Interviewer: What is the target?

Designer: A DUF1653 domain-containing protein from an unclassified Variovorax, possibly just one domain of it. The binder is a 93-residue minibinder.

Interviewer: Here is the target sequence: MLTAVPTYFRHTDGGIYALTCFGKHTEDASNVVVYRHVWPFEPDTWVRPASEWLSRFKHIPEAEVIKALKGDREAAQAAITAAKAKRRAAAASQ

And the starting binder: QSRFRSLLSSSRLRRILRRIPRHFRRRARRLGYDLENDDDFYRFLDAVVARNPGMRDIIRAAGAGDSNDEDEDELAAMLSSPPMQQYFAALAR

Here is the predicted structure of the unmutated complex.
């Protein structure tokens, strides 16, 4: 059976996401990318300015996603939580 | 003329093309875009941006810096992504 394989990206904090579509923000017509969380937290849909995409995400192959899904979810969540806390602490010291 | 000529050199287009799956390249050709031809590739980018303005912002961000494998991989992945394929399938109808 053939199905469309999502295009996956890894965020700089470590989470895995999939591209959903492109759009415009109604308030100012700015361009956005719509994407969804895949691993290791619960699914959710997010929106971000298109101009920020390359600095936040790197493309990853499906094989990397399949490997991640077999991994320790709680450890991955803890690692990402720690990475977010470190980033926020660095931003606050500016 | 396409404004992407000043943002993405021919050599960058060649590196991006190498990362685009062959089945997508054949689909683009059936729609009138021979991606191995630079002029057609630039016209393909114009068509993509016409349907997906966010891709202009992404291409501009990539063009502002030096060529690198990660940006070229990302551009190729987005250009051949399922949302992009859906837009081109709709055009064929």

Where do they meet?

Designer: On a target surface of strands, which carry F9, L19, F22, N31, K58 and H59, beside a helix carrying A50, S51, W53 and L54. The binder faces it mainly with helices 5, 6 and 7. All the structures and outcomes here are computed, and none is measured.

Interviewer: Take the substitution D73E. The binder's D73, in helix 6, lies against the target's H59 and hydrogen-bonds to it. What happens?

Designer: The candidate ranks lower than the start, and the model cannot place it with confidence. Glutamate keeps the charge but is one carbon longer, so it may overshoot the histidine.

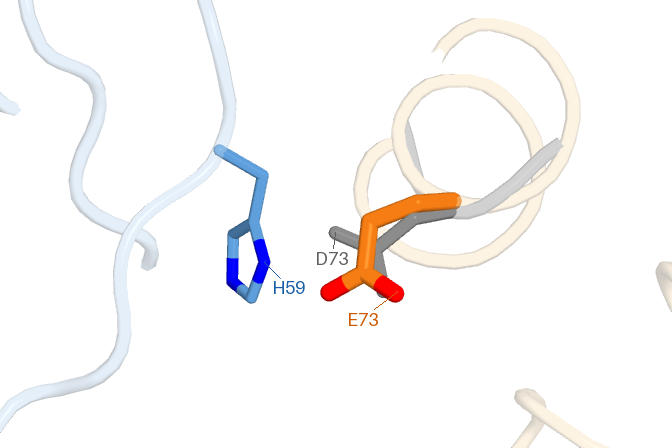
D73E beside target H59, with the old side chain gray, the new one orange and target residues blue. Here and below, any dashes link polar atoms that lie close in one sampled model; the description keeps to bonds found in a majority of the models.

Interviewer: What about D57K? That helix 5 aspartate hydrogen-bonds to the target's N31 and rests against its A50 and S51.

Designer: It is a far poorer predicted binder, with no reliable placement. Lysine reverses the charge, adds length and cannot accept a hydrogen bond, any of which could upset this contact.

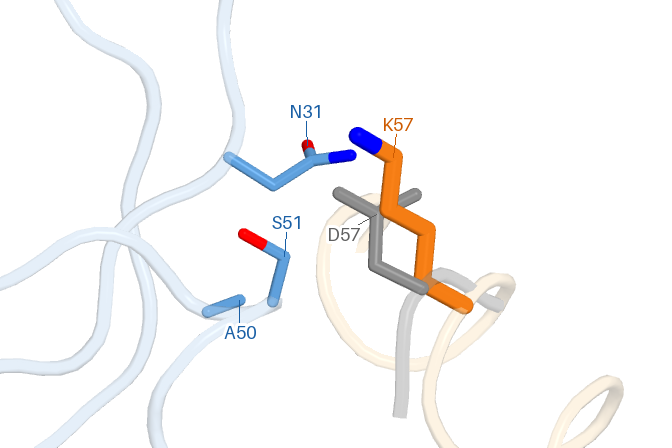
D57K with target N31, A50 and S51.

Interviewer: And D73T, again replacing the partner of the target's H59?

Designer: Less likely to bind than the start, by the model, and its position is uncertain. Threonine is uncharged and branched. With glutamate also losing ground, I infer that aspartate's particular reach and shape suit H59.

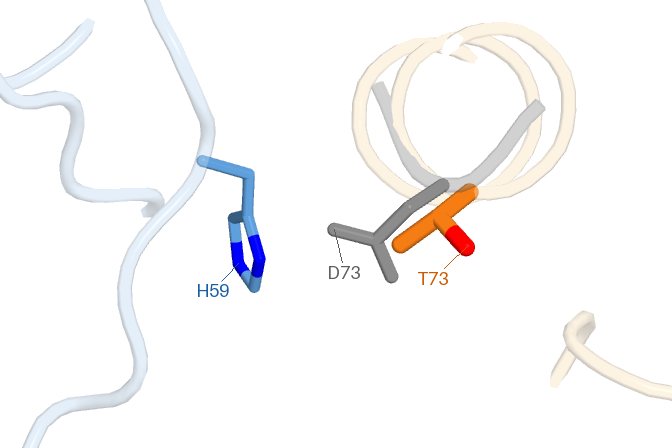
D73T with target H59.

Interviewer: N52Q changes a binder loop residue that lies against the target's F22. How does it fare?

Designer: It ranks far higher and becomes the current lead. Q52 touches the same F22, so the contacts don't explain the gain. Perhaps the longer side chain settles more comfortably against the ring.

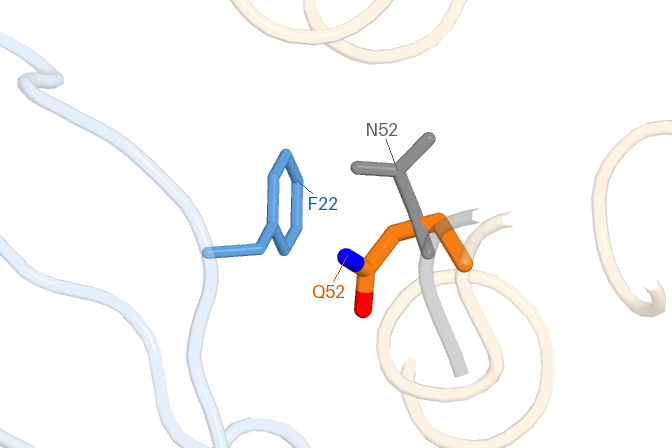
N52Q with target F22.

Interviewer: On that lead, consider E74L. The helix 6 glutamate touches the target's F9 and L54 and hydrogen-bonds to its W53.

Designer: That is a better predicted binder, so the current lead now carries N52Q+E74L. Leucine gives up the hydrogen bond and nestles against F9, W53 and L54. The binder's A61 also picks up the target's L54, while its I58 lets go. Removing a charge from this greasy patch probably helps.

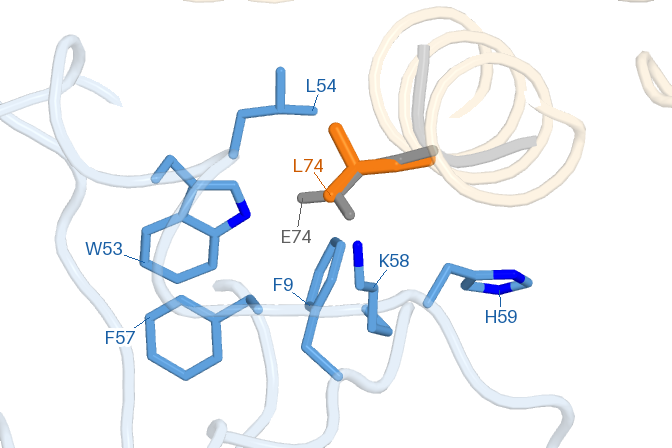
E74L with target F9, W53, L54, F57, K58 and H59.

Interviewer: What of F24L+L74E+Q86E? The binder's L74 sits against that patch, while its F24 and Q86 have no lasting target contact.

Designer: The candidate ranks far lower and has no dependable pose. Restoring glutamate presumably undoes the leucine's gain, but earlier designs dock with E74, so the other substitutions may contribute. These three can't be separated here.

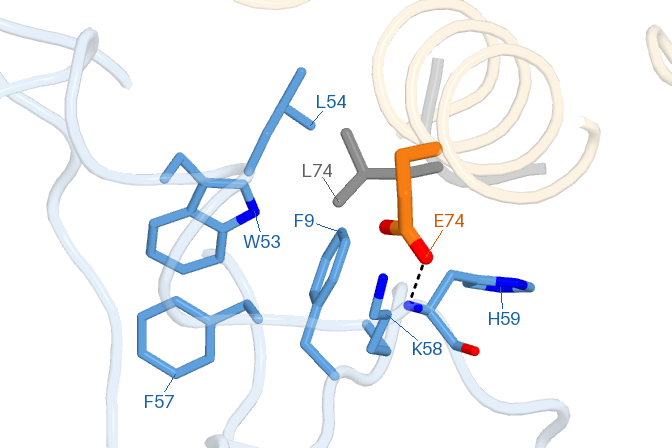
L74E with target F9, W53, L54, F57, K58 and H59.

Interviewer: H23R alters a binder residue in helix 3 that makes no regular contact with the target. Any effect?

Designer: The ranking is about the same, and the current lead stays. Arginine finds no partner on the target either, which probably explains it.

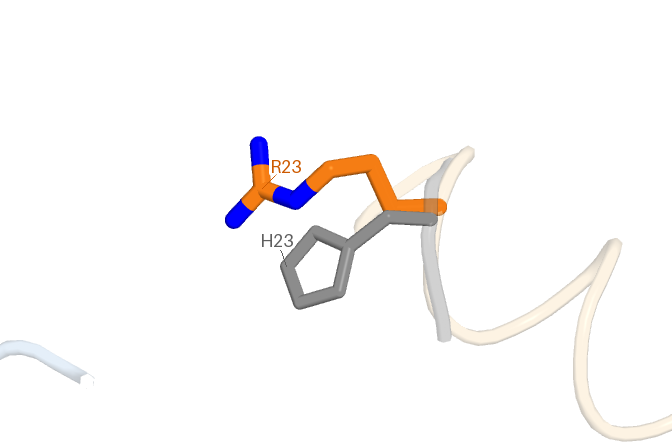
H23R, with no target residue near enough to be drawn.

Interviewer: And Q86E alone, at that helix 7 position with no lasting contact?

Designer: About as likely to bind, by the model, so it isn't kept. E86 also stays free of the target. The added charge seems tolerated, and by itself it doesn't account for the triple substitution's drop.

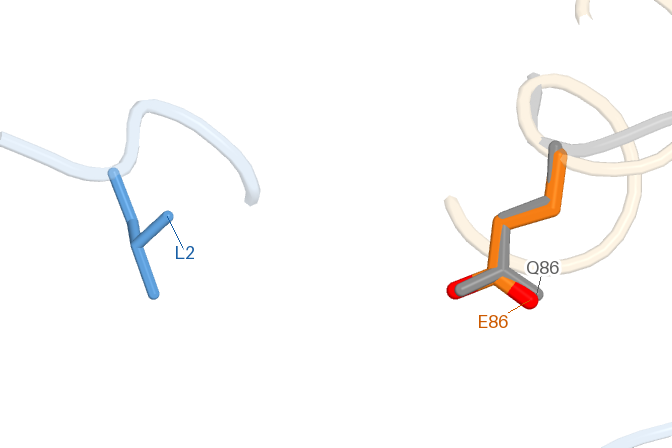
Q86E with target L2.

Interviewer: P82S replaces a helix 7 proline that touches the target's A4. What follows?

Designer: It is a comparable predicted binder, and the proline stays. Serine only grazes the target's A4 and T7, suggesting that this contact contributes little.

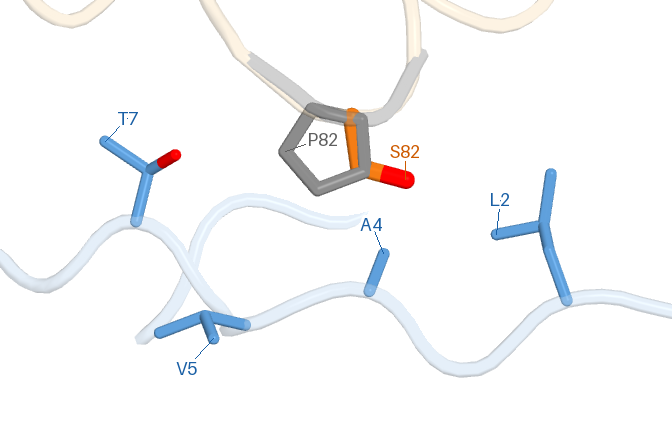
P82S with target L2, A4, V5 and T7.

Interviewer: How about D71W? This helix 6 aspartate leans on the target's L54.

Designer: The model finds it far less likely to bind and settles on no clear arrangement. Tryptophan next to leucine sounds attractive, but the large ring may not fit, or the lost charge may matter.

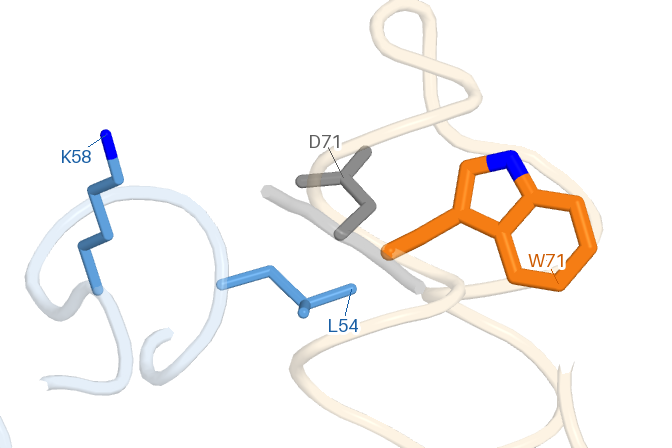
D71W with target L54 and K58.

Interviewer: Take D57Y+A77Q+P82I. The binder's D57 meets the target's N31, A50 and S51, its A77 meets H59, and its P82 meets A4.

Designer: A far poorer predicted binder, with no trustworthy pose. I suspect D57Y, since lysine there also does badly and both replace a short acid with something large. But glutamine could crowd H59, and isoleucine at 82 is untested alone.

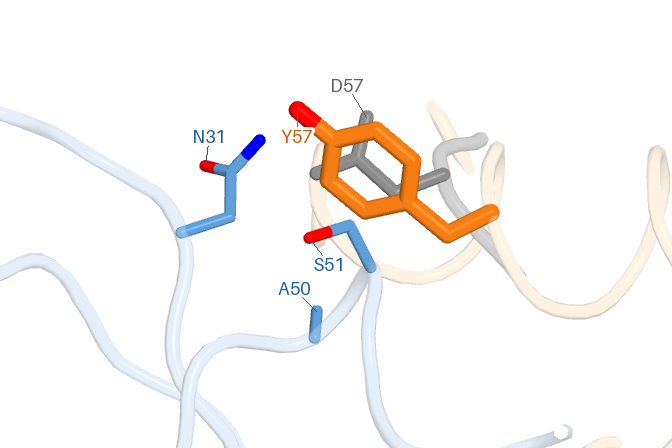
D57Y, laid onto the earlier design's pose, with target N31, A50 and S51.

Interviewer: What does L74M do, given that the leucine touches the target's F9, W53 and L54?

Designer: It ranks about level, so leucine stays. Methionine keeps those contacts and extends to the target's F57, K58 and H59. The binder's I58 regains the target's L54, while its D71 loses it. Touching more residues brings no evident benefit here.

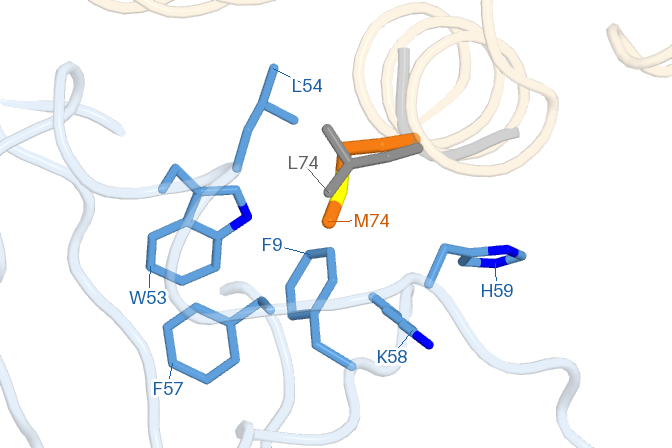
L74M with target F9, W53, L54, F57, K58 and H59.

Interviewer: And F24L+M55A+Q86E? Of these binder residues, only M55 has a steady target contact, with F22.

Designer: It ranks far lower, and its placement is unreliable. Alanine would strip away much of methionine's hydrophobic contact with F22. However, F24L+Q86E appears in both this candidate and an earlier poor one. With Q86E neutral alone, F24 might support the binder's own fold, though nothing isolates it.

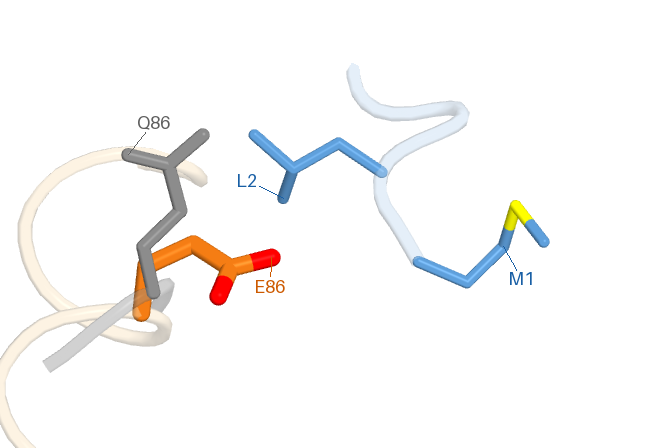
Q86E, laid onto the earlier design's pose, with target M1 and L2.

Interviewer: Consider S6R+G54A+L74S. The binder's S6 has no regular contact, its G54 just brushes the target's N31 and A50, and its L74 sits against F9, W53 and L54.

Designer: This is a better predicted binder and becomes the current lead, with Q52 retained. R6 still has no target partner. The binder's A54 fits against the target's F22 and N31, and S74 trades the hydrophobic contacts for a hydrogen bond to the backbone of the target's H59. The binder's D57 now also rests against N31, its I58 shifts from the target's W53 to L54, and its A61 loses L54.

Alanine may fill a small gap and steady helix 5, while serine keeps position 74 uncharged. No single substitution can take the credit.

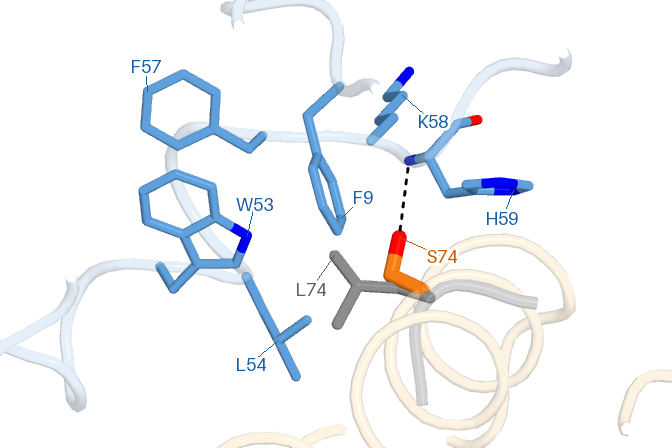
L74S with target F9, W53, L54, F57, K58 and H59.

Interviewer: What about A54M, where that binder alanine meets the target's F22 and N31?

Designer: Far less likely to bind, by the model. Methionine still touches both, but the binder's M55 loses F22 and its D57 no longer rests against N31. The extra bulk seems to push these neighbors away from their partners.

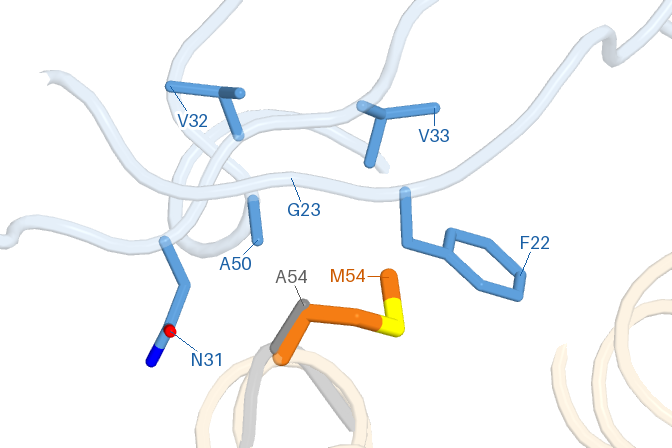
A54M with target F22, G23, N31, V32, V33 and A50.

Interviewer: And D71E, replacing the binder aspartate that leans on the target's L54?

Designer: There is little change in rank, so aspartate stays. Glutamate only skims L54. Set beside the tryptophan result, this suggests the position tolerates either acid, and that close contact with L54 matters little.

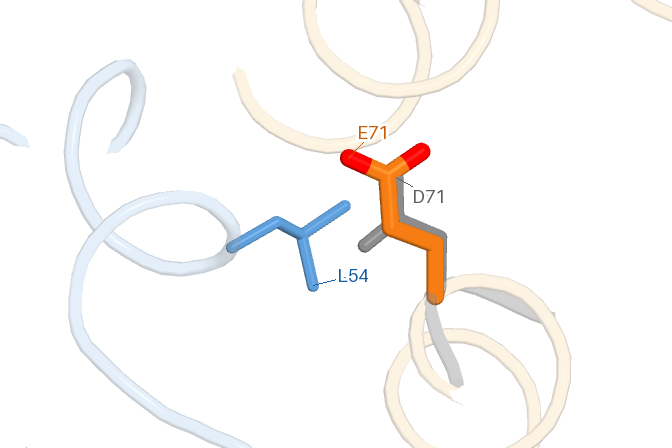
D71E with target L54.

Interviewer: How does A54D fare, again in place of the alanine against the target's F22 and N31?

Designer: It is a far poorer predicted binder. Aspartate keeps those contacts, adds the target's A50 and hydrogen-bonds to the backbone of its V32. Yet the binder's D57 stops resting against N31, just as with methionine. The space probably suits only a small side chain, and a second acid near D57 may add repulsion.

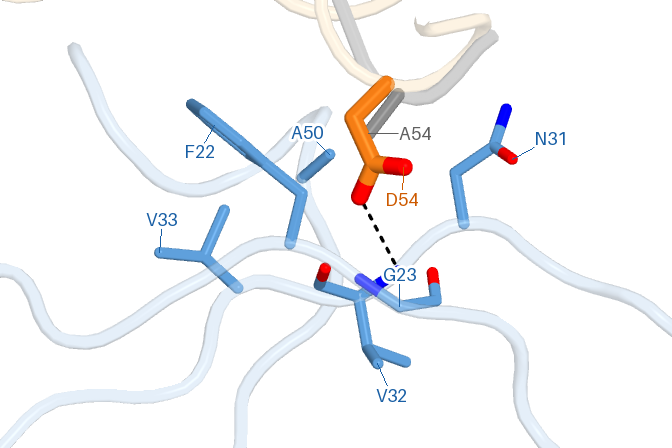
A54D with target F22, G23, N31, V32, V33 and A50.

Interviewer: Which design comes out best overall?

Designer: The one carrying S6R+N52Q+G54A+E74S relative to the start. It ranks far higher than the starting binder, and its interface is predicted with confidence.

Its sequence is: QSRFRRLLSSSRLRRILRRIPRHFRRRARRLGYDLENDDDFYRFLDAVVARQPAMRDIIRAAGAGDSNDEDEDSLAAMLSSPPMQQYFAALAR

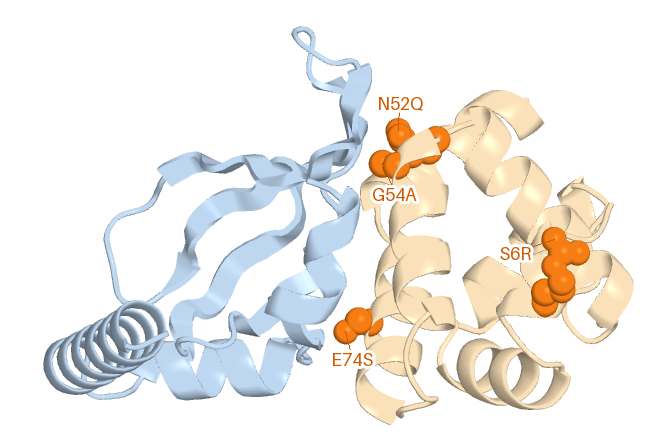
The whole final complex, with the target pale blue, the binder pale orange and side chains that differ from the start as orange spheres.

Interviewer: So what does this target want from a binder?

Designer: The predictions favor surrounding the target's F22 with the binder's Q52, A54, M55, M78, P83 and M84. Glutamine at 52 is the clearest single gain, and 54 appears to need something small. M78 also covers the target's F9, L19 and W53, and I58 covers its A50 and L54, though neither is varied here.

Around that hydrophobic center, they favor aspartate at binder position 57 for the target's N31, and at 73 for its H59. The binder's E70 forms a salt bridge with the target's K58, also untested. Position 74 does best uncharged, with leucine or methionine against the hydrophobic patch or, alongside S6R+G54A, serine bonding to the H59 backbone.

The predictions argue against bulk or an acid at binder position 54, tryptophan at 71, and replacing D57 or D73. They also give reason for caution with F24 and M55. Extra contacts alone don't make a better predicted binder, especially when neighboring residues lose theirs.